# A Nanobody Against a Bacterial Four-Helix Bundle Protein

A tyrosine, set in a loop between helices, is the only aromatic residue at the site considered here. It belongs to a bacterial four-helix bundle protein, and its neighbors mix charged glutamates and lysines with nonpolar leucines, alanines and a valine. The binder is a 114-residue nanobody. All structures here are models, so every effect on binding is a prediction and not a measurement.

Target sequence: MGERINSYKELRVYQNAMETAMKIFEVTKTFPPEEKYSMVDQMRRSSRSVCANLAEAWRKRRYKAAFVAKLSDAESEACETQVWIEFALRCAYLEKALAGELDQCYDKIIGQLVTMIGDAEKWLIK

Starting nanobody: QVQLVETGGGLVQPGGSLRLSCTASGFTFSEKQMTWYRQAPGKQRELVAVIWSDGSGANYTDSVRGRFTISRDNTKNMVYLQMNSLKPEDTAVYYCNVLFSDSWGQGTQVTVSS

Structure prediction before any mutation:
């Protein structure tokens, strides 16, 4: 018994990914200007790609392998974002507590993606 | 509940200086990053500066970097914004906040005009 989901926008993992990506957007506004076209660009790209890959996966549910592949891409982009968060911490662009909080947000997103991959059969459509 | 009171705004000539103050309550101040935002007429509120919870580091947007300095006093639950070399473009209502919070004070008006 559960509520039927009609759009990728209703997925909790998508909502979490979007919220976290917006936090990345806000916090990177104050990174040094020399990072604008390097770390900032990369962090914003990878954090946003989690959301985009989830939307793509949603539309690929007719084919299990395609669905799983796009979820795996989303998982990879979440992990890449965690790497950029670590660089930001080590470069002293982020406070340790905030870097930890953002990292944990992506750990949760990754866990949700792993669960979806393991339950892939439940998500398929004809 | 988060309460934020901004003071120290006023009218100043270009090139002048102002120091804004913010008294914060309703949360454990020393555990939170604090921010200053500003909102010019007809524009969206924008982040200006952020300071780490222990005050050991700070970051700024490009438009104010080198001119503004954020600081905090965790014993008084206060955050400050020292604004130097003010420009007409700095004219706005300034707000302090906890990072990512949707609770806002009334702000303090800063007007830079000749």
């Amino acid at each position: 018994m559960g509520e039927r989901i009609n759009s990728y926008k209703e997925l909790r993992v998508y909502q979490n990914a979007m919220e976290t990506a917006m936090k990345i957007f806000e916090v990177t506004k104050t990174f040094p200007p020399e990072e604008k076209y390097s770390m900032v660009d990369q962090m914003r790209r990878s954090s946003r790609s989690v959301c985009a890959n989830l939307a793509e996966a949603w539309r690929k549910r007719r084919y299990k392998a395609a669905f799983v592949a796009k979820l795996s891409d989303a998982e990879s982009e979440a992990c890449e974002t965690q790497v950029w968060i670590e660089f930001a911490l080590r470069c002293a662009y982020l406070e340790k507590a905030l870097a930890g909080e953002l990292d944990q947000c992506y750990d949760k997103i990754i866990g949700q993606l792993v669960t979806m991959i393991g339950d892939a059969e439940k998500w398929l459509i004809k | 509940q988060v309460q934020l009171v901004e003071t120290g705004g006023g009218l100043v000539q270009p090139g002048g200086s102002l120091r804004l103050s913010c008294t914060a309550s309703g949360f454990t101040f020393s555990e939170k990053q604090m921010t200053w935002y500003r909102q010019a007429p007809g524009k969206q509120r924008e982040l200006v500066a952020v300071i780490w919870s222990d005050g050991s580091g700070a970051n700024y947007t490009d438009s104010v970097r080198g001119r503004f300095t954020i600081s905090r006093d965790n014993t008084k639950n206060m955050v400050y914004l020292q604004m130097n070399s003010l420009k007409p473009e700095d004219t706005a209502v300034y707000y302090c906040n906890v990072l990512f919070s949707d609770s806002w004070g009334q702000g303090t008006q800063v007007t830079v005009s000749s």

Residues are numbered sequentially along each chain, not by an antibody scheme. The site takes in the target's loop from Ala92 to Glu95, a helical stretch from Lys23 to Thr30, and helical residues Ala97, Leu98 and Glu101. Each step changes the nanobody and is compared with the current lead, the best design so far. The first lead is the starting sequence, which cannot be placed reliably on the target.

## CDR2 and CDR3

The first step, Asn59Ser in CDR2, decreases predicted affinity. Serine is a shorter polar side chain than asparagine, but neither design has a dependable binding mode, so contacts cannot explain the difference. Asn59 stays.

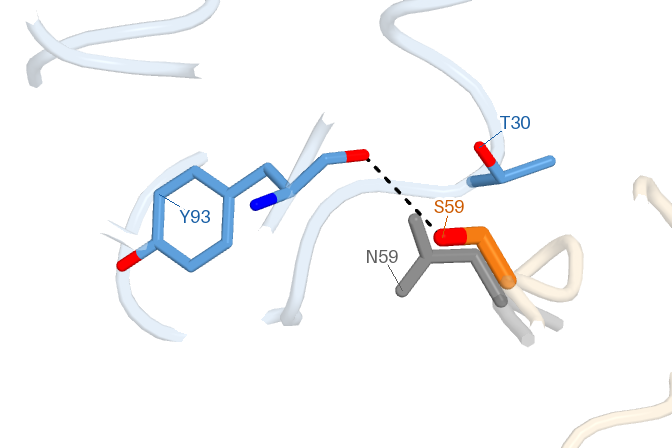
Asn59Ser with target Thr30 and Tyr93; in close-ups the old side chain is gray, the new one orange and the target's residues blue. In every panel, a dashed line is a polar contact in that particular model; only those that persist from model to model count as bonds in the text.

Leu99Arg, in CDR3, scores below the current lead in the calculation. A long, positively charged side chain replaces a hydrophobic one, and the position of the nanobody remains uncertain. The change is dropped.

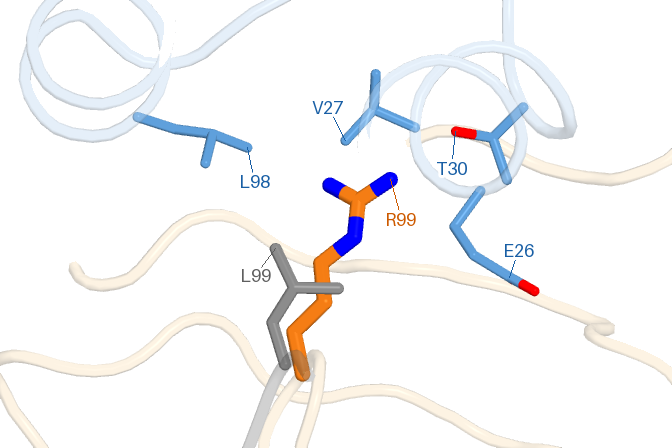
Leu99Arg with target Glu26, Val27, Thr30 and Leu98.

Next door, Phe100Leu is predicted to be deleterious. It exchanges an aromatic ring for a smaller branched group, again without a model firm enough to show why that matters. The starting sequence remains the lead.

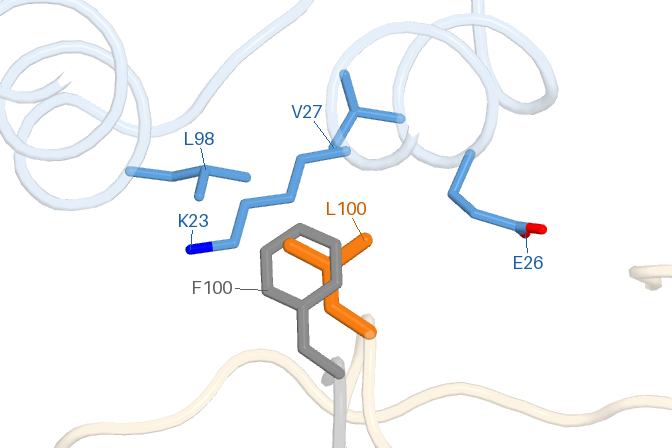
Phe100Leu with target Lys23, Glu26, Val27 and Leu98.

The next step combines Gly57Lys in CDR2 with Leu99Asn in CDR3, and predicted affinity increases greatly. The nanobody now settles into a defined position. Its Lys57 hydrogen-bonds to the backbone of target Ala92, while its Asn99 makes a backbone hydrogen bond to target Lys23 and a hydrogen bond to target Glu101.

Both pairings make chemical sense: lysine can reach out and donate to a backbone carbonyl, and an asparagine amide can donate to a carboxylate, which leucine's side chain cannot. Because the changes arrive together, neither can be given the credit alone. Both are carried forward in the new lead.

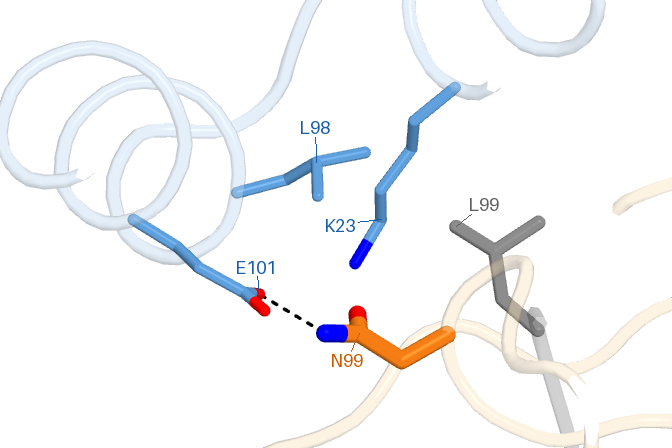
Leu99Asn with target Lys23, Leu98 and Glu101.

## CDR3 and the helical surface

On this background, the predicted effect of Phe100Leu is strongly negative. In the lead, the nanobody's Phe100 lies against target Lys23, Glu26, Val27, Thr30 and Leu98. Valine and leucine offer a hydrophobic surface, and the carbon atoms of the polar residues can extend it. With leucine at position 100, the model no longer finds a reliable placement, which suggests that the broad ring helps seat the whole nanobody. Phe100 is kept.

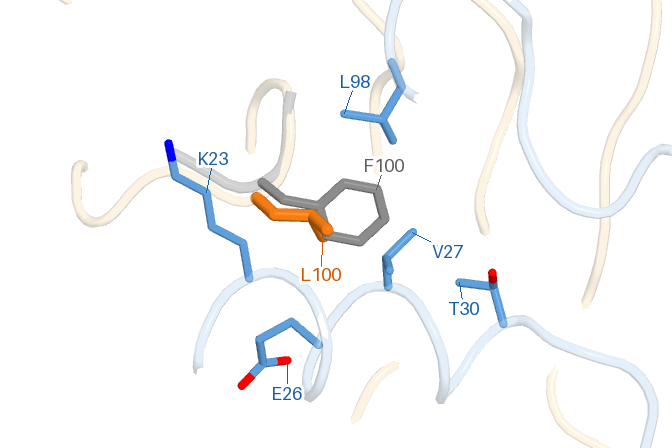
Phe100Leu with target Lys23, Glu26, Val27, Thr30 and Leu98.

Phe100Gly is heavily disfavored by the calculation. Glycine leaves no side chain to cover the patch and makes the loop more flexible. The binding mode again becomes uncertain, and the lead is unchanged.

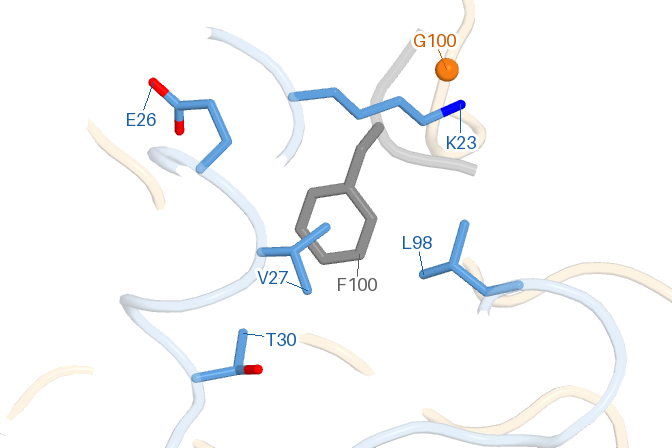
Phe100Gly, laid onto the earlier design's pose, with target Lys23, Glu26, Val27, Thr30 and Leu98.

## Around target Thr30 and Glu95

Val50Ser, in CDR2, is predicted to be beneficial. Valine rests against target Thr30, whereas the smaller serine only grazes it. Meanwhile the nanobody's Asn59 gives up a hydrogen bond to the Thr30 backbone and packs against that residue instead, and its Gln33 stops packing against target Glu95. A smaller side chain may let the surfaces settle differently, but the contacts do not clearly account for the gain. Ser50 joins the lead.

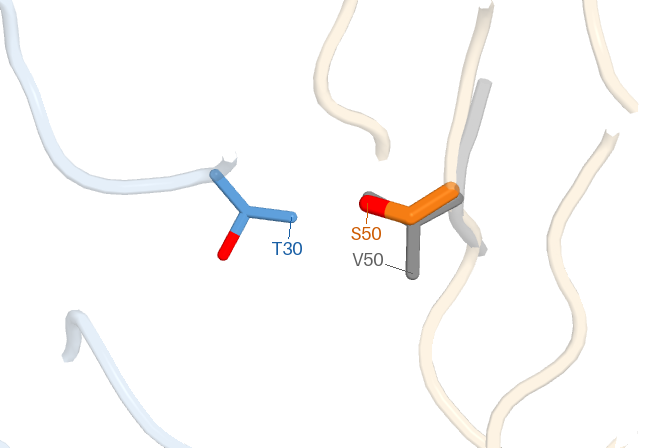
Val50Ser with target Thr30.

With Ser53Leu, also in CDR2, predicted affinity decreases sharply. The nanobody's Ser53 hydrogen-bonds to target Glu95 through both backbone and side chain. Leucine retains the backbone bond but can only press its hydrocarbon against the glutamate. The likely cost is a carboxylate that loses a polar partner and gains a bulky nonpolar neighbor. Serine stays.

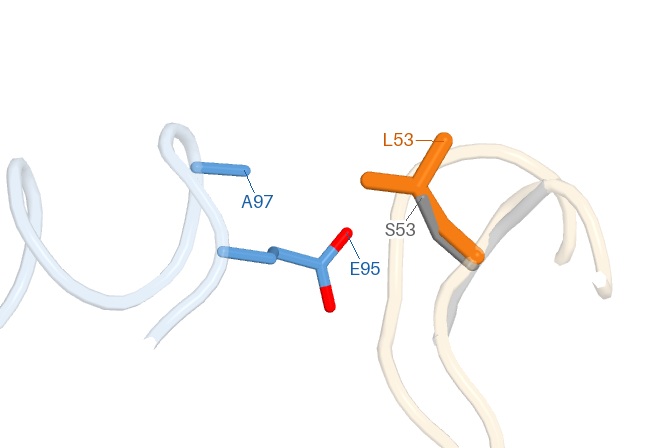
Ser53Leu with target Glu95 and Ala97.

Back in CDR3, Phe100Tyr is predicted to be neutral. Tyrosine still covers target Glu26, Val27 and Leu98, though it loses the contacts with Lys23 and Thr30. An aromatic ring on the core of the patch appears sufficient, and the added hydroxyl brings no evident advantage. The lead keeps phenylalanine.

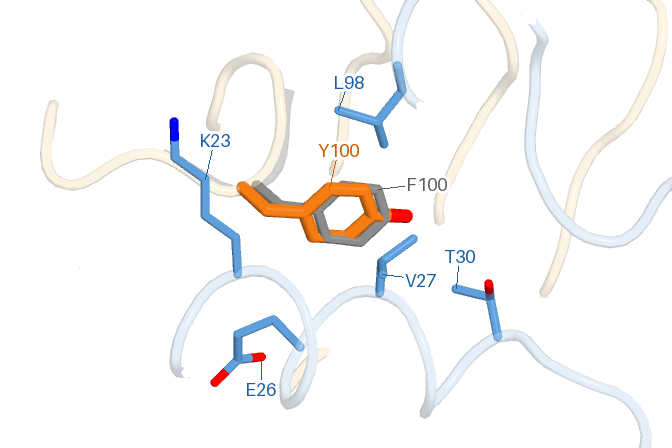
Phe100Tyr with target Lys23, Glu26, Val27, Thr30 and Leu98.

The calculation disfavors Ser53Lys. A positive charge might seem a natural match for target Glu95, yet the modeled lysine forms no salt bridge. Like leucine, it keeps the backbone bond and lies against the glutamate, without serine's side-chain hydrogen bond. Its penalty is milder than leucine's, perhaps because of its charge, but both results suggest that a short, well-placed donor suits this position. The change is not kept.

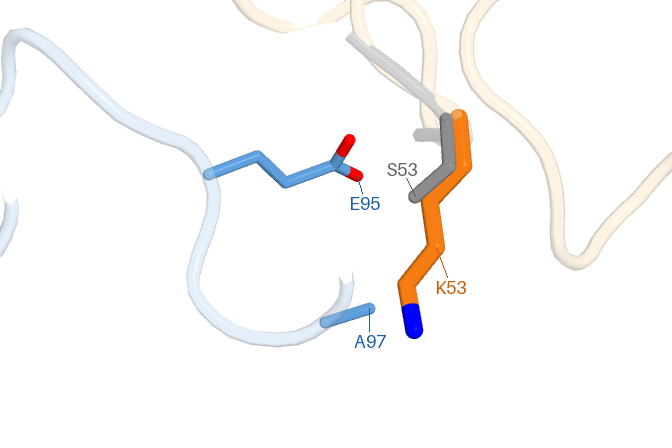
Ser53Lys with target Glu95 and Ala97.

## The loops facing the target's glutamates

Lys32Glu, in CDR1, leaves predicted affinity about the same. The nanobody's Lys32 forms a salt bridge with target Glu101, while the glutamate finds no stable partner. In addition, nanobody Gln33 loses its hydrogen bond to target Glu95, and nanobody Asp54 comes close to that same negative charge.

These shifts all look unfavorable, so the contacts do not explain the even result. One possibility is that the salt bridge contributes little, as is common where water competes for charged groups. Lys32 remains in the lead.

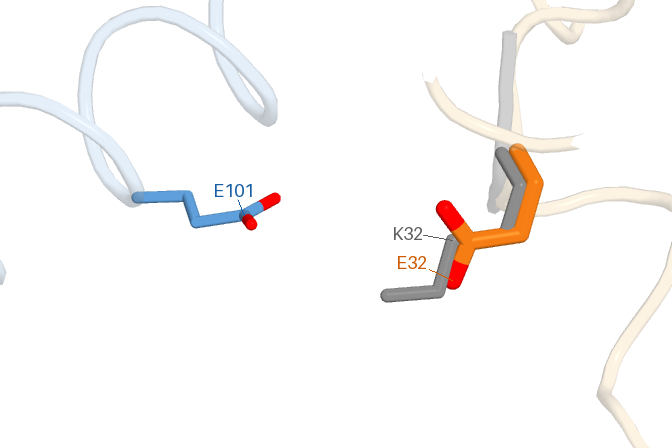
Lys32Glu with target Glu101.

Made together, Gln33Lys in CDR1 and Trp52Lys in CDR2 have a large negative predicted effect. In the lead, Gln33 hydrogen-bonds to target Glu95, and Trp52 lies across target Ala92, Leu94 and Glu95. With both lysines, the nanobody can no longer be positioned with confidence. Losing the wide indole surface against the target loop is a plausible cause, but this step cannot separate the two changes. Both are discarded.

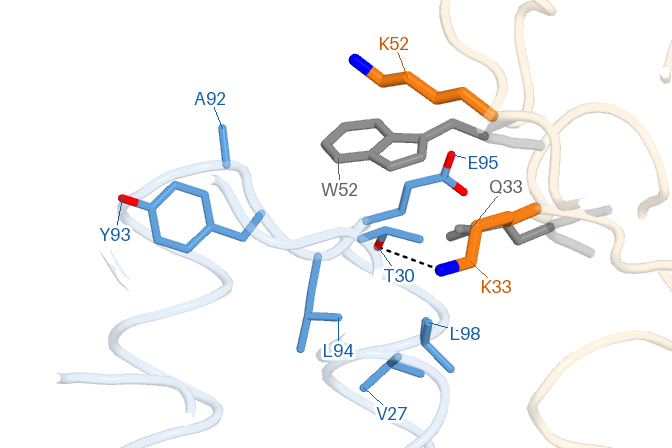
Trp52Lys and Gln33Lys with the target's Ala92 to Glu95 loop, Val27, Thr30 and Leu98.

Asn99Lys, in CDR3, scores far below the current lead in the model. Asparagine's bonds to target Lys23 and Glu101 disappear, and the lysine merely brushes target Glu26 and Val27. The disturbance spreads through the nanobody: Phe100 loses contact with target Glu26, Gln33 loses its bond to Glu95, and framework residue Leu47 shifts from Lys29 to Thr30.

Arginine also fares poorly at position 99 in the starting design. Long, positive side chains seem ill suited here, despite the acidic residues nearby. Asn99 is retained.

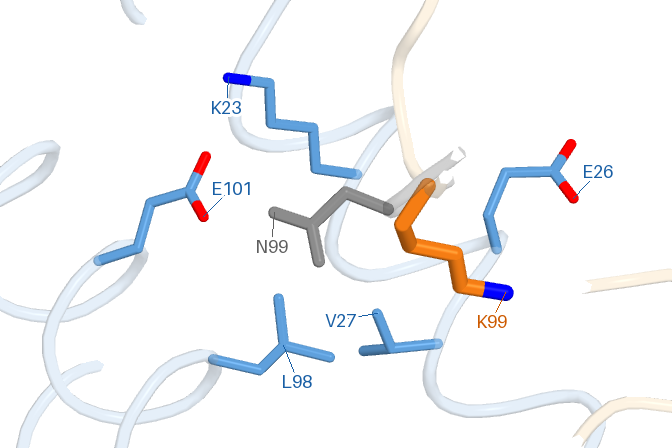
Asn99Lys with target Lys23, Glu26, Val27, Leu98 and Glu101.

## Packing along the helices

Phe100Leu, now with Ser50 present, greatly decreases predicted affinity. This time the complex keeps a defined arrangement, so the loss can be examined. Leucine reaches target Glu26 and Val27 but not Lys23, Thr30 or Leu98. Nanobody Leu47 gains contact with target Thr30, and Gln33 loses its bond to Glu95.

The tolerated tyrosine also gives up Lys23 and Thr30, yet holds on to Leu98. That comparison suggests the ring matters because it spans the gap from target Val27 to Leu98. Phenylalanine stays.

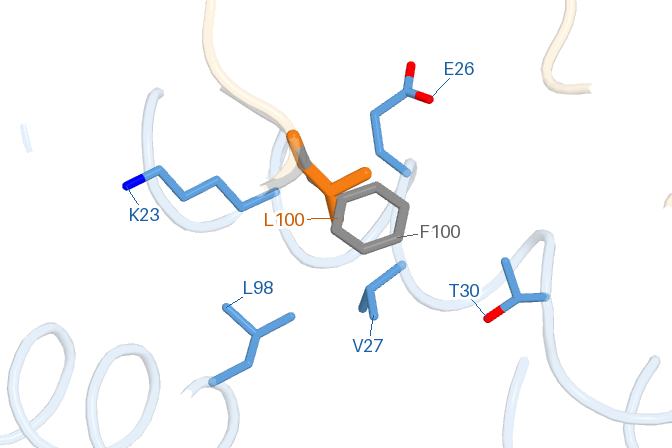
Phe100Leu with target Lys23, Glu26, Val27, Thr30 and Leu98.

Asn59Val, in CDR2, increases predicted affinity. Both side chains sit against target Thr30, and asparagine's hydrogen bond there has been absent since Val50Ser. Valine probably offers a better surface for the threonine methyl group, without an amide that needs a partner. That reading is consistent with the earlier loss for small, polar serine, although that design has no reliable geometry. The gain comes even though nanobody Gln33 loses its bond to target Glu95. Val59 enters the lead.

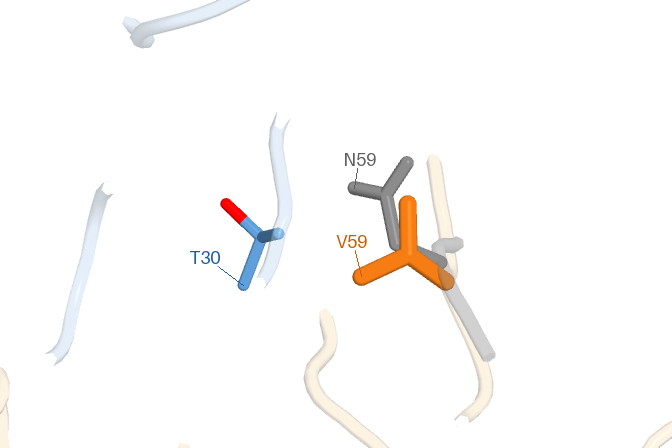
Asn59Val with target Thr30.

With Val59 in place, Phe100Leu is predicted to be strongly deleterious. The nanobody's phenylalanine contacts target Glu26, Val27, Thr30 and Leu98, whereas leucine reaches only Val27. The gain in CDR2 evidently does not make the ring dispensable, and the lead is unchanged.

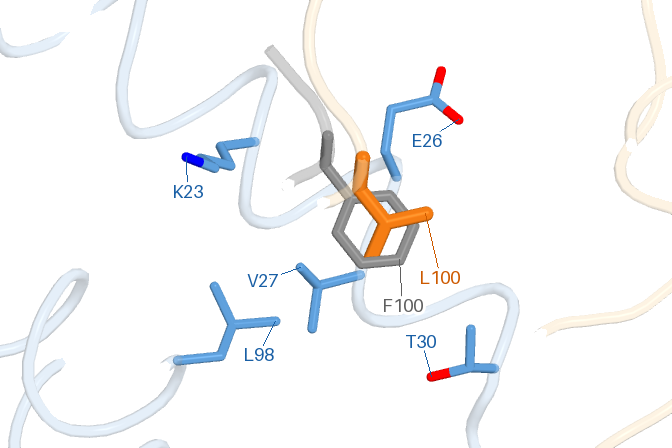
Phe100Leu with target Lys23, Glu26, Val27, Thr30 and Leu98.

## What the target asks of a binder

The best design overall carries Val50Ser, Gly57Lys, Asn59Val and Leu99Asn. Its predicted affinity is far above that of the start, and its interface is modeled with confidence.

Final nanobody: QVQLVETGGGLVQPGGSLRLSCTASGFTFSEKQMTWYRQAPGKQRELVASIWSDGSKAVYTDSVRGRFTISRDNTKNMVYLQMNSLKPEDTAVYYCNVNFSDSWGQGTQVTVSS

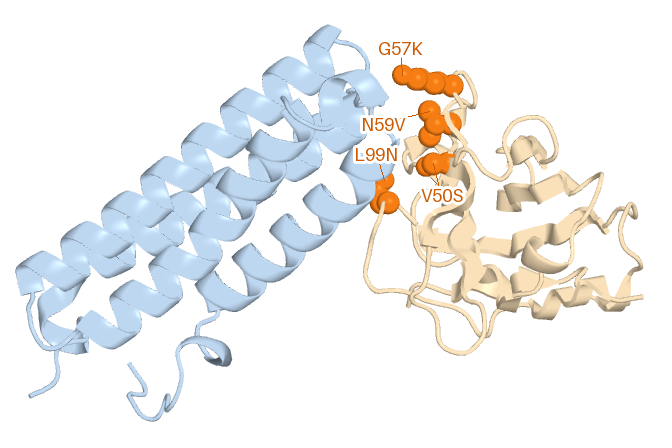
The final complex, with the target pale blue, the nanobody pale orange and the side chains that differ from the start as orange spheres.

On the helices, the predictions favor an aromatic ring at nanobody position 100, either phenylalanine or tyrosine, covering target Glu26, Val27 and Leu98. Beside it they favor a compact, neutral asparagine at 99, hydrogen-bonded to target Glu101. Around target Thr30, they prefer a small serine at 50 and a nonpolar valine at 59. Two untested framework residues also contribute contacts: Tyr37 hydrogen-bonds to and packs against target Glu26, and Leu47 rests on target Lys29.

At the target loop, the predictions favor serine at nanobody position 53 as a short hydrogen-bond donor to Glu95. The favored design also lays Trp52 across the loop and extends Lys57 to the Ala92 backbone, though each is tested only as part of a pair. The salt bridge from nanobody Lys32 to target Glu101 appears expendable.

The calculations argue against leucine or glycine at 100, bulky replacements at 53, long positive side chains at 99, and lysines at 33 and 52 together. Although the site is rich in glutamate, the predictions favor well-placed hydrogen bonds and aromatic coverage over simply adding positive charge.